Q: The target is an archaeal ParE toxin, from a type II toxin-antitoxin system: MFALQLSRTAQRALDKLPPNIARKIFTHLEELKRDPYRPRPLVDIAPVAGSENMYRLRVGKLRVEYEVDEKINIIKLLKIFSKKRKSDYR

The starting nanobody, numbered sequentially, is: QVQLQESGGGLVQPGGSLRLSCAASGLIDDILSMSWYRQAPGKERELVATTSFLTDSTQYADSVKGRFTISRDNAKNTVSLQMNSLKPEDTAVYYCNLQAFRSSRFRQYWGQGTQVTVSS

Predicted starting complex, target first:
């Protein structure tokens, strides 16, 4: 089982979101805490290329990058961003 | 300002029971979770039990599964930790932790801790 922490960058991005969108993200994050490694409903995740402990969670058009620290059972949110540029999908 | 107050700690014999309580006061728009942590002398603080207010799930550290039960009082923003079959290794300061968001801002709060001592 894991607890959440937010980087300053992730907190700032979260601050800019409408409250209903933030609530949706946290619904997914509360499920993520049960097992941050296994894809499942509400947990649409993939590893970040080139990293051993970084992952990306998809919530609609938003992406949450996180890392897992098993030593202290923490999921640290690193950044929250949207996939909106055509170049990001080519 | 949100404040957390733990209560219910004390001295108990091995095999005994205690019930901890943590009450949150102040304005808290959306609670995400409330959790119990503990820290034994010379050890790092560890997560013991957690309950999600969004998904209603509960989770426990392997060392306390089947002995400890986290529960909540929805009307009072209060969680309790029923601790049964206590062992000397459960001796620690127990801390309440609350995670919430308020207008999209993530917040975390800690209580001052309550001592649990399991000894003959």
């Amino acid at each position: 089982m894991f607890a959440l922490q937010l980087s300053r960058t992730a907190q700032r991005a979260l601050d800019k979101l409408p409250p209903n969108i933030a609530r949706k993200i946290f619904t997914h994050l509360e499920e993520l805490k049960r097992d941050p490694y296994r894809p499942r409903p509400l947990v649409d995740i993939a590893p970040v290329a080139g990293s051993e402990n970084m992952y990306r969670l998809r919530v609609g058009k938003l992406r949450v990058e996180y890392e897992v620290d098993e030593k202290i059972n923490i999921i640290k949110l690193l950044k929250i961003f949207s996939k909106k540029r055509k170049s990001d999908y080519r | 300002q949100v404040q957390l107050q733990e209560s219910g700690g004390g001295l108990v014999q091995p095999g005994g029971s205690l019930r901890l309580s943590c009450a949150a006061s102040g304005l808290i728009d959306d609670i995400l979770s409330m959790s119990w942590y503990r820290q034994a002398p010379g050890k790092e603080r560890e997560l013991v039990a957690t309950t999600s207010f969004l998904t209603d799930s509960t989770q426990y550290a392997d060392s306390v599964k089947g002995r400890f039960t986290i529960s909540r009082d929805n009307a009072k923003n209060t969680v309790s930790l029923q601790m049964n079959s206590l062992k000397p290794e459960d001796t620690a300061v127990y801390y309440c932790n609350l995670q919430a968001f308020r207008s999209s801002r993530f917040r975390q709060y800690w209580g001052q801790g309550t001592q649990v001592t399991v000894s003959s």

How does it sit?

A: Structures and binding outcomes here are all computed, never measured. The binder's Leu32, Leu54, Phe101 and Phe106 surround the target's helical Phe26. Binder Asp30 and Arg105 form salt bridges with target Arg23 and Asp15, while binder Ser52 and Gln99 hydrogen-bond to target Glu30 and the Leu4 backbone. This design is the first template.

Q: Do the binder substitutions Ser33→Asp and Phe101→Arg push predicted affinity up or down?

A: Far down, with no reliable pose. Phe101 lay against target Arg23 and Phe26; arginine there may repel Arg23, as Asp33 may repel target Glu30.

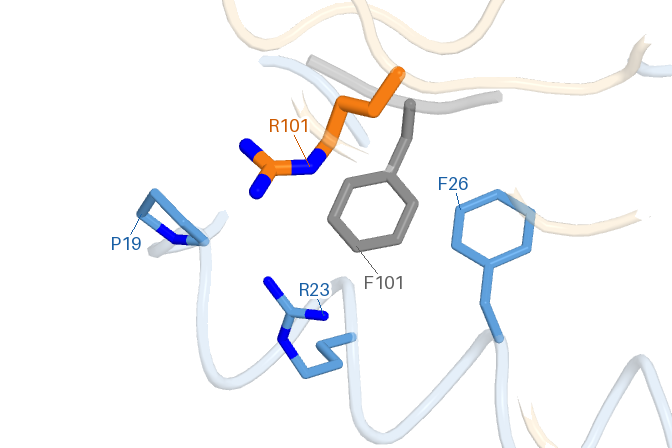
Phe101→Arg on the template's pose near target Arg23 and Phe26, with old side chains gray, new ones orange and target residues blue. Each close-up shows one of several predicted models, with close polar atoms joined by dashes; the text follows the consensus of the predictions, so the two can differ.

Q: Might Gln99→Phe with Phe106→Tyr be expected to bind more poorly?

A: Yes, much more poorly. No pose is dependable, but phenylalanine cannot make Gln99's hydrogen bond to the target backbone.

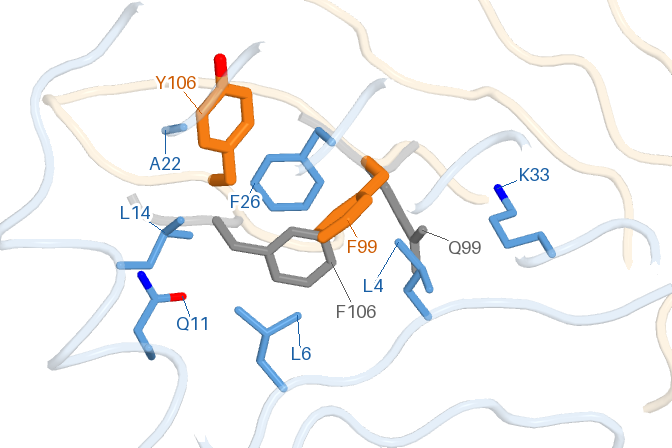
Gln99→Phe and Phe106→Tyr on the template's pose, near target Leu4, Leu6 and Phe26.

Q: Would Asp30→Leu, Leu32→Phe, Phe101→Asp and Phe106→Ser bind weaker or stronger?

A: Much weaker, the models suggest, with no settled pose. Losing two rings beside target Phe26 and the salt bridge to Arg23 could explain it.

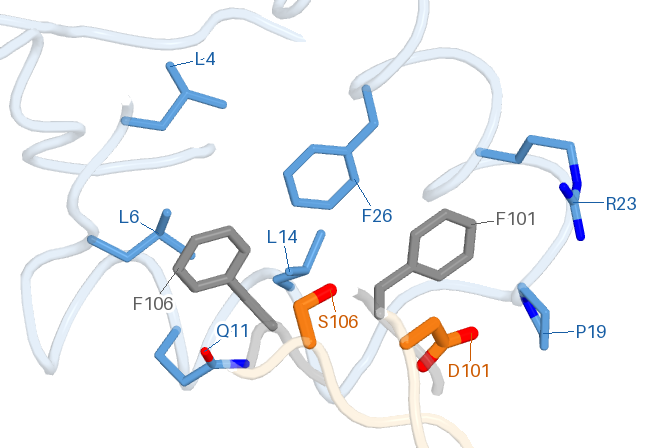
Phe101→Asp and Phe106→Ser on the template's pose, near target Leu6, Arg23 and Phe26.

Q: Which way do Leu32→Ile and Arg105→His move predicted affinity?

A: Up, making this the template. Ile32 touches target Glu30 as well as Phe26, and binder Phe106 gains target Leu14. Closer packing may outweigh the lost salt bridge to target Asp15, which His105 still touches.

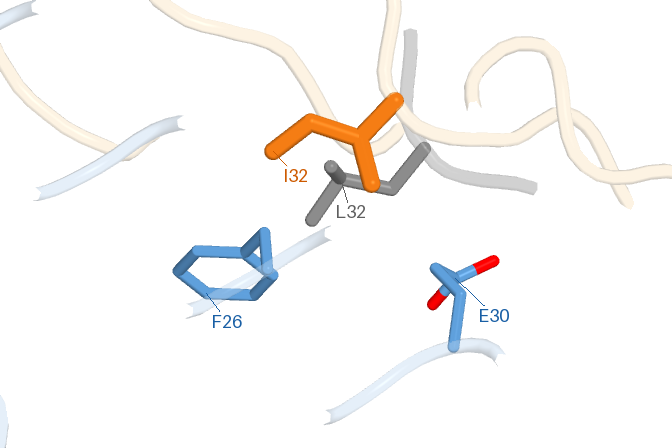
Leu32→Ile beside target Phe26 and Glu30.

Q: Should we expect poorer binding from Asp30→Leu, Ser33→Asn, Leu54→Phe and Gln99→Arg?

A: Yes, far poorer, without a credible pose. The salt bridge to target Arg23 is forfeited, and a ring may crowd Leu54's site against target Phe26 and Thr27.

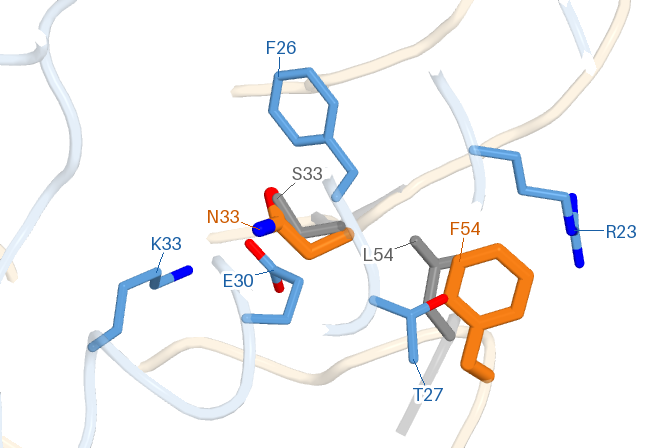
Leu54→Phe and Ser33→Asn on the template's pose, near target Phe26, Thr27 and Glu30.

Q: Is Asp30→Glu, Ile32→Leu, Gln99→Phe and Phe106→Tyr a weaker or stronger combination?

A: Far weaker, by prediction. The salt bridge to target Arg23 survives, but Phe99 settles against target Leu4, Leu6 and Phe26, while Tyr106 leaves Leu6 and Leu14 for Ala22 and Arg23. The rings may compete for space.

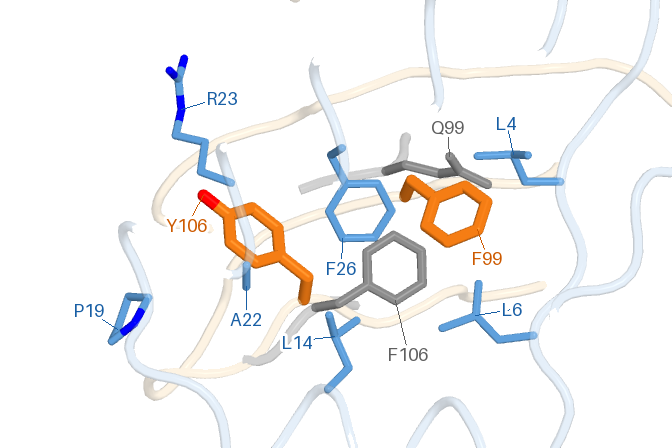
Gln99→Phe and Phe106→Tyr among target Leu6, Ala22 and Phe26.

Q: Do Ser52→Tyr and Phe106→Ile raise or lower predicted affinity?

A: They lower it sharply, leaving the pose uncertain. Tyrosine may be too bulky for serine's bond to target Glu30, and isoleucine may fit poorly among target Leu6, Leu14 and Phe26.

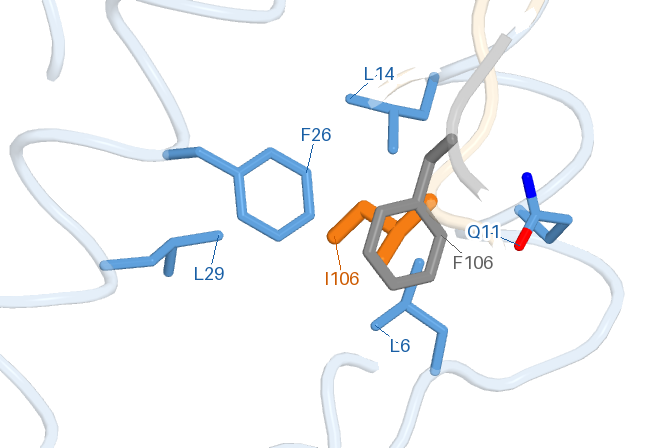
Phe106→Ile on the template's pose, near target Leu6, Leu14 and Phe26.

Q: Might Thr50→Gly with Phe106→Leu bind more poorly?

A: Yes, much poorer binding is expected. Gly50 loses only glancing contacts with target Met1 and Lys33, and Leu106 keeps phenylalanine's hydrophobic partners, so the contacts leave this largely unexplained.

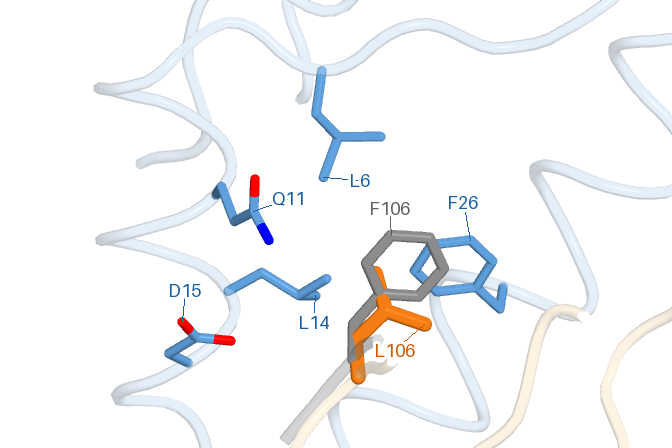
Phe106→Leu beside target Leu6, Leu14 and Phe26.

Q: Would Ser52→Ile with Leu54→Tyr be weaker or stronger?

A: Much weaker, the models say, and no pose is trustworthy. Both side chains grow against the target helix, and Ile52 cannot hydrogen-bond to target Glu30.

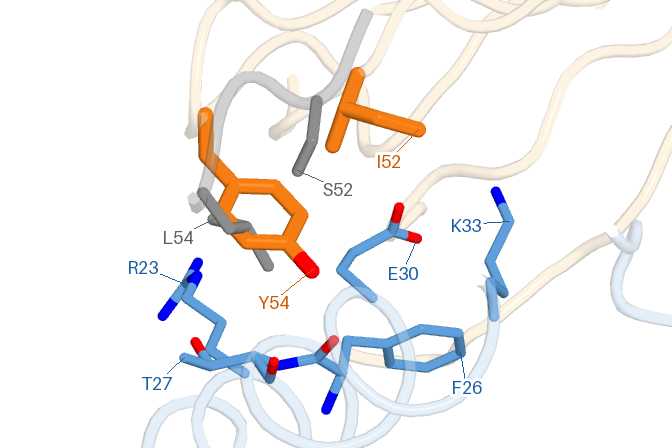
Ser52→Ile and Leu54→Tyr on the template's pose or in their modelled place, near target Phe26, Thr27 and Glu30.

Q: Where do Ser52→Thr, Leu54→Val, Ser57→Val and Phe101→Val send predicted affinity?

A: Steeply down, with no clear pose. Valines at 54 and 101 probably cover less of target Arg23 and Phe26.

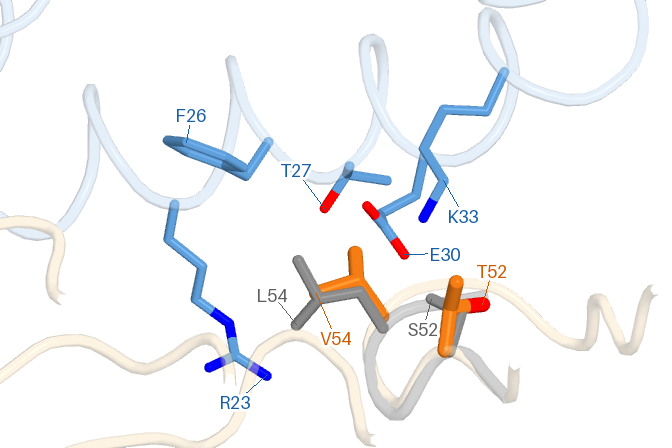
Ser52→Thr and Leu54→Val on the template's pose, near target Phe26 and Glu30.

Q: Is poorer binding expected from Asp30→Asn, Ser33→Asp, Ser52→Thr and Phe101→Tyr?

A: Yes, far poorer. Without a reliable pose the cause is unclear, though the binder loses an acid facing target Arg23 and gains one near target Glu30.

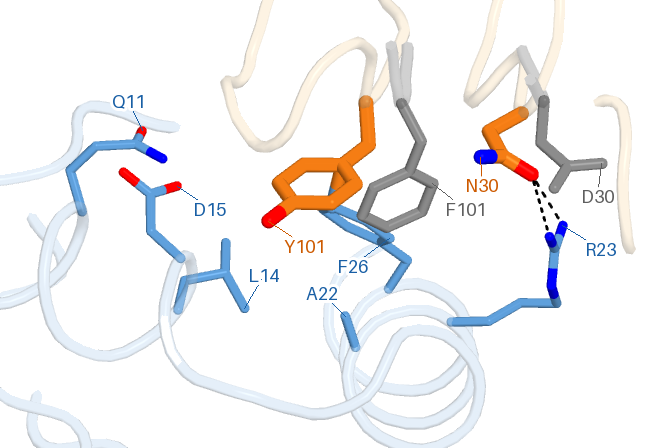
Asp30→Asn and Phe101→Tyr, with target Ala22, Arg23 and Phe26.

Q: Would Asp30→Tyr, Ile32→Tyr, Phe101→Trp and Arg107→Asn weaken or strengthen binding?

A: Weaken it, by prediction. Tyr32 adds hydrogen bonds to target Glu30 and Lys33, but Tyr30 reduces the Arg23 salt bridge to a hydrogen bond. Trp101 keeps target Phe26 while losing Ala22 and Arg23.

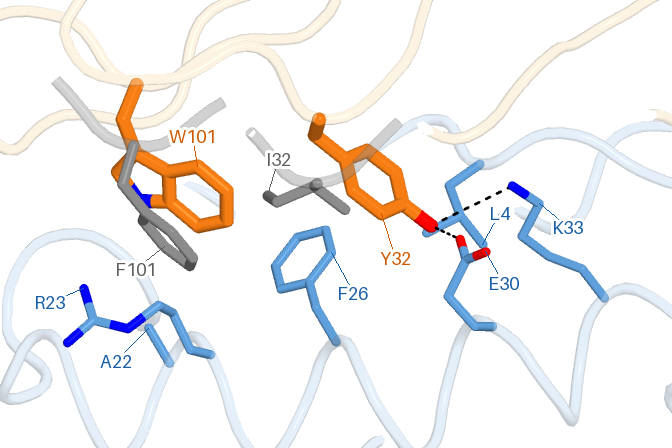
Ile32→Tyr and Phe101→Trp near target Phe26, Glu30 and Lys33.

Q: Do His105→Lys and Phe106→Tyr push predicted affinity up or down?

A: Up, and this becomes the template. Lys105 rests against target Asp15, where positive charge may help. Tyr106 retains target Leu6, Leu14 and Phe26, and its backbone hydrogen-bonds to Gln11. Neither substitution can be credited alone.

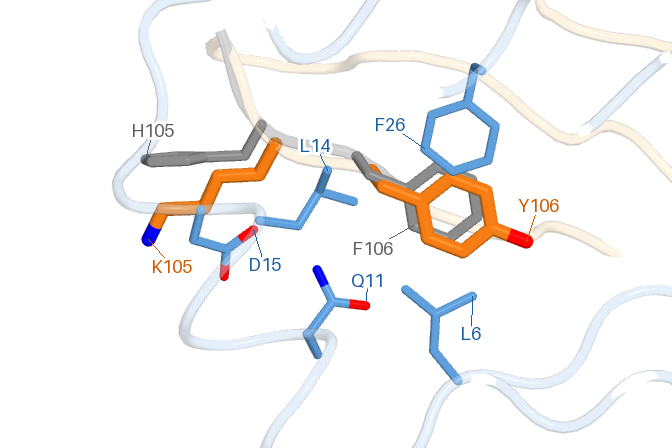
His105→Lys and Phe106→Tyr near target Leu14, Asp15 and Phe26.

Q: Might Leu54→Ser with Tyr106→Trp be expected to bind worse?

A: Yes, far worse, with no convincing pose. Serine gives up leucine's hydrophobic bulk against the target helix, and tryptophan may overfill the site between target Leu6, Leu14 and Phe26.

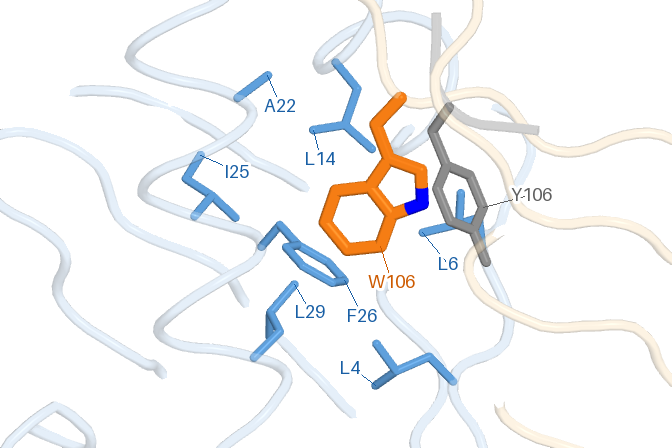
Tyr106→Trp near target Leu6, Leu14 and Phe26.

Q: Would Ser52→Val with Ser104→Thr bind weaker or stronger?

A: Much weaker, the predictions indicate. Val52 touches target Glu30 but loses the hydrogen bond, and binder Gln99 bonding there instead apparently fails to compensate. Thr104 loses a faint contact with target Pro19.

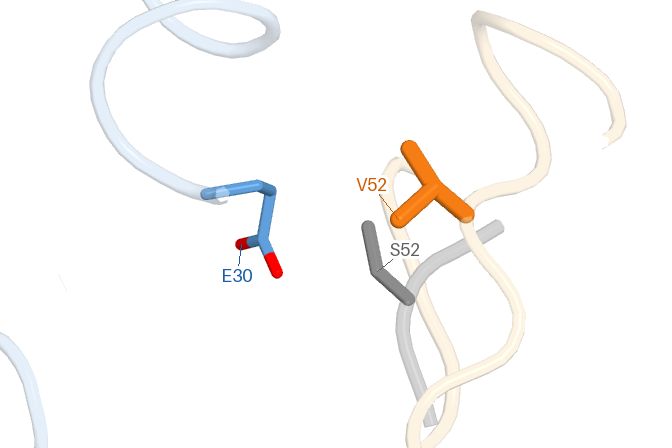
Ser52→Val beside target Glu30.

Q: Which way does predicted affinity go with Asp30→Glu, Ser33→Thr, Leu54→Ile and Tyr106→Asn?

A: Down. Asn106 loses target Leu6, and Ile54 keeps Thr27 but loses Arg23 and Phe26. Thinner hydrophobic packing seems to outweigh a new salt bridge from binder Arg107 to target Asp15.

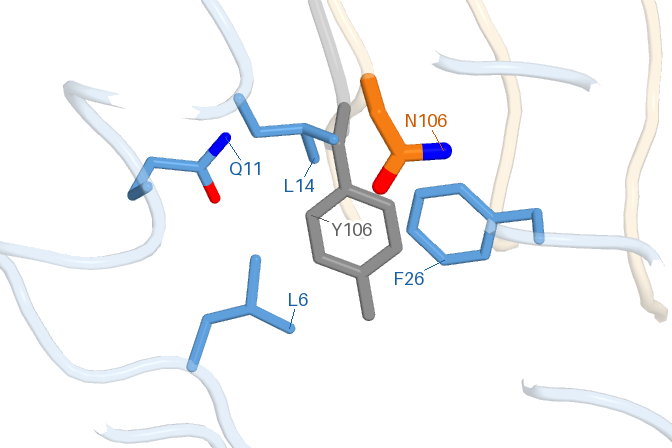
Tyr106→Asn near target Leu6, Leu14 and Phe26.

Q: Might Asp30→Glu, Leu54→Ile, Thr58→Ser and Tyr106→Phe bind more poorly?

A: No, better binding is expected, so this is the new template. Binder Glu30 keeps the salt bridge to target Arg23, and binder Asp29 adds another. Ile54 shifts to target Glu30, Ser58 makes no lasting contact, and Phe106 preserves tyrosine's contacts. The previous variant shared Glu30 and Ile54, suggesting that its Asn106 was costly.

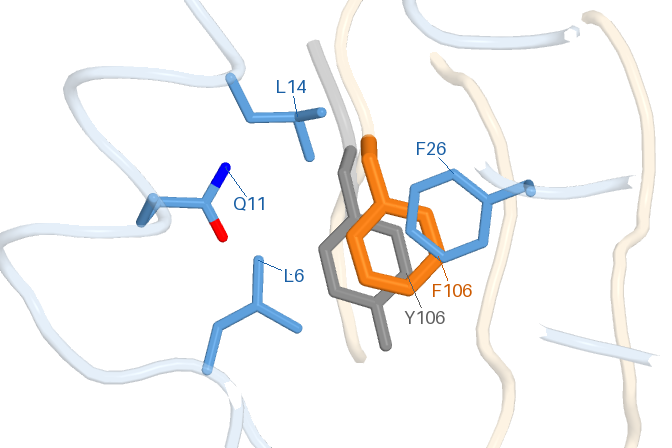
Tyr106→Phe among target Leu6, Leu14 and Phe26.

Q: On this template, would Gln99→Phe with Phe106→Tyr be weaker or stronger?

A: Far weaker, by prediction. Phe99 abandons the hydrogen bond to target Leu4 and occupies Leu6 and Phe26, while Tyr106 moves toward Ala22 and Arg23. Binder Asp29's salt bridge also disappears. Tyrosine sat well alongside Gln99, so Phe99 is the likelier cause.

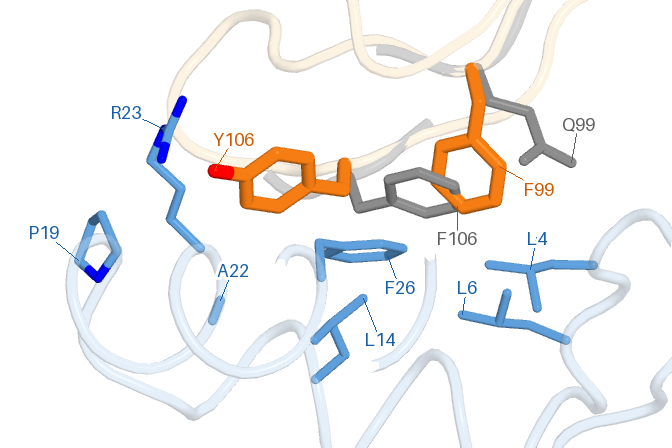
Gln99→Phe and Phe106→Tyr near target Leu4, Leu6 and Arg23.

Q: Do Ile32→Leu and Lys105→Arg raise or lower predicted affinity?

A: They lower it. Arg105 gains a salt bridge and a hydrogen bond with target Asp15, yet Leu32 loses target Glu30. Isoleucine's packing may matter more, though neither substitution is isolated.

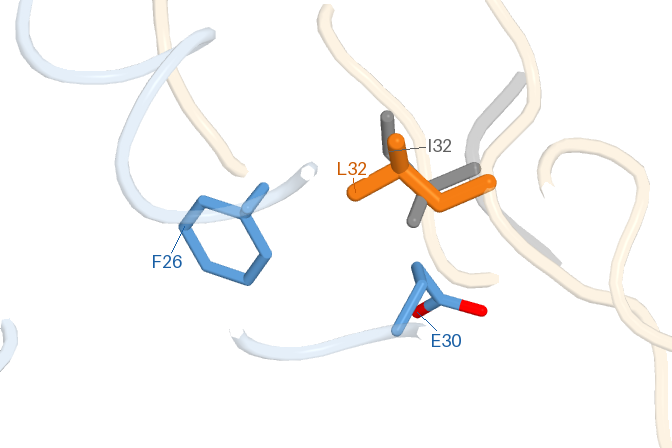
Ile32→Leu beside target Phe26 and Glu30.

Q: Which design comes out best?

A: The template carrying Asp30→Glu, Leu32→Ile, Leu54→Ile, Thr58→Ser and Arg105→Lys, predicted to bind far better than the start: QVQLQESGGGLVQPGGSLRLSCAASGLIDEIISMSWYRQAPGKERELVATTSFITDSSQYADSVKGRFTISRDNAKNTVSLQMNSLKPEDTAVYYCNLQAFRSSKFRQYWGQGTQVTVSS

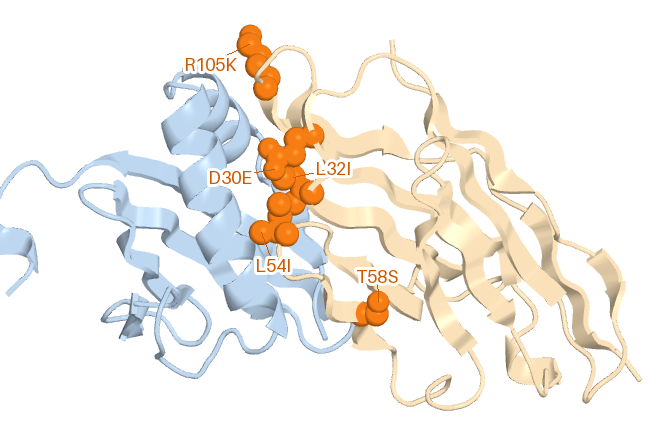
The final complex, target pale blue and binder pale orange, with changed side chains as orange spheres.

Q: What does this target want from a binder?

A: The predictions favor hydrophobic cover around target Phe26: isoleucine at binder position 32, phenylalanine at 101, and phenylalanine or tyrosine at 106, reaching target Leu6 and Leu14. Leucine or isoleucine suits 54. Around that core they favor binder acids at 29 and 30 facing target Arg23, Ser52 bonding to target Glu30, Gln99 meeting the target's Leu4 backbone, and Lys105 and Arg107 beside target Asp15.

They disfavor a ring at 99, larger residues at 52, losing the acid at 30, replacing Phe101, and non-aromatic residues or tryptophan at 106. Because substitutions always came in groups, each preference remains an inference.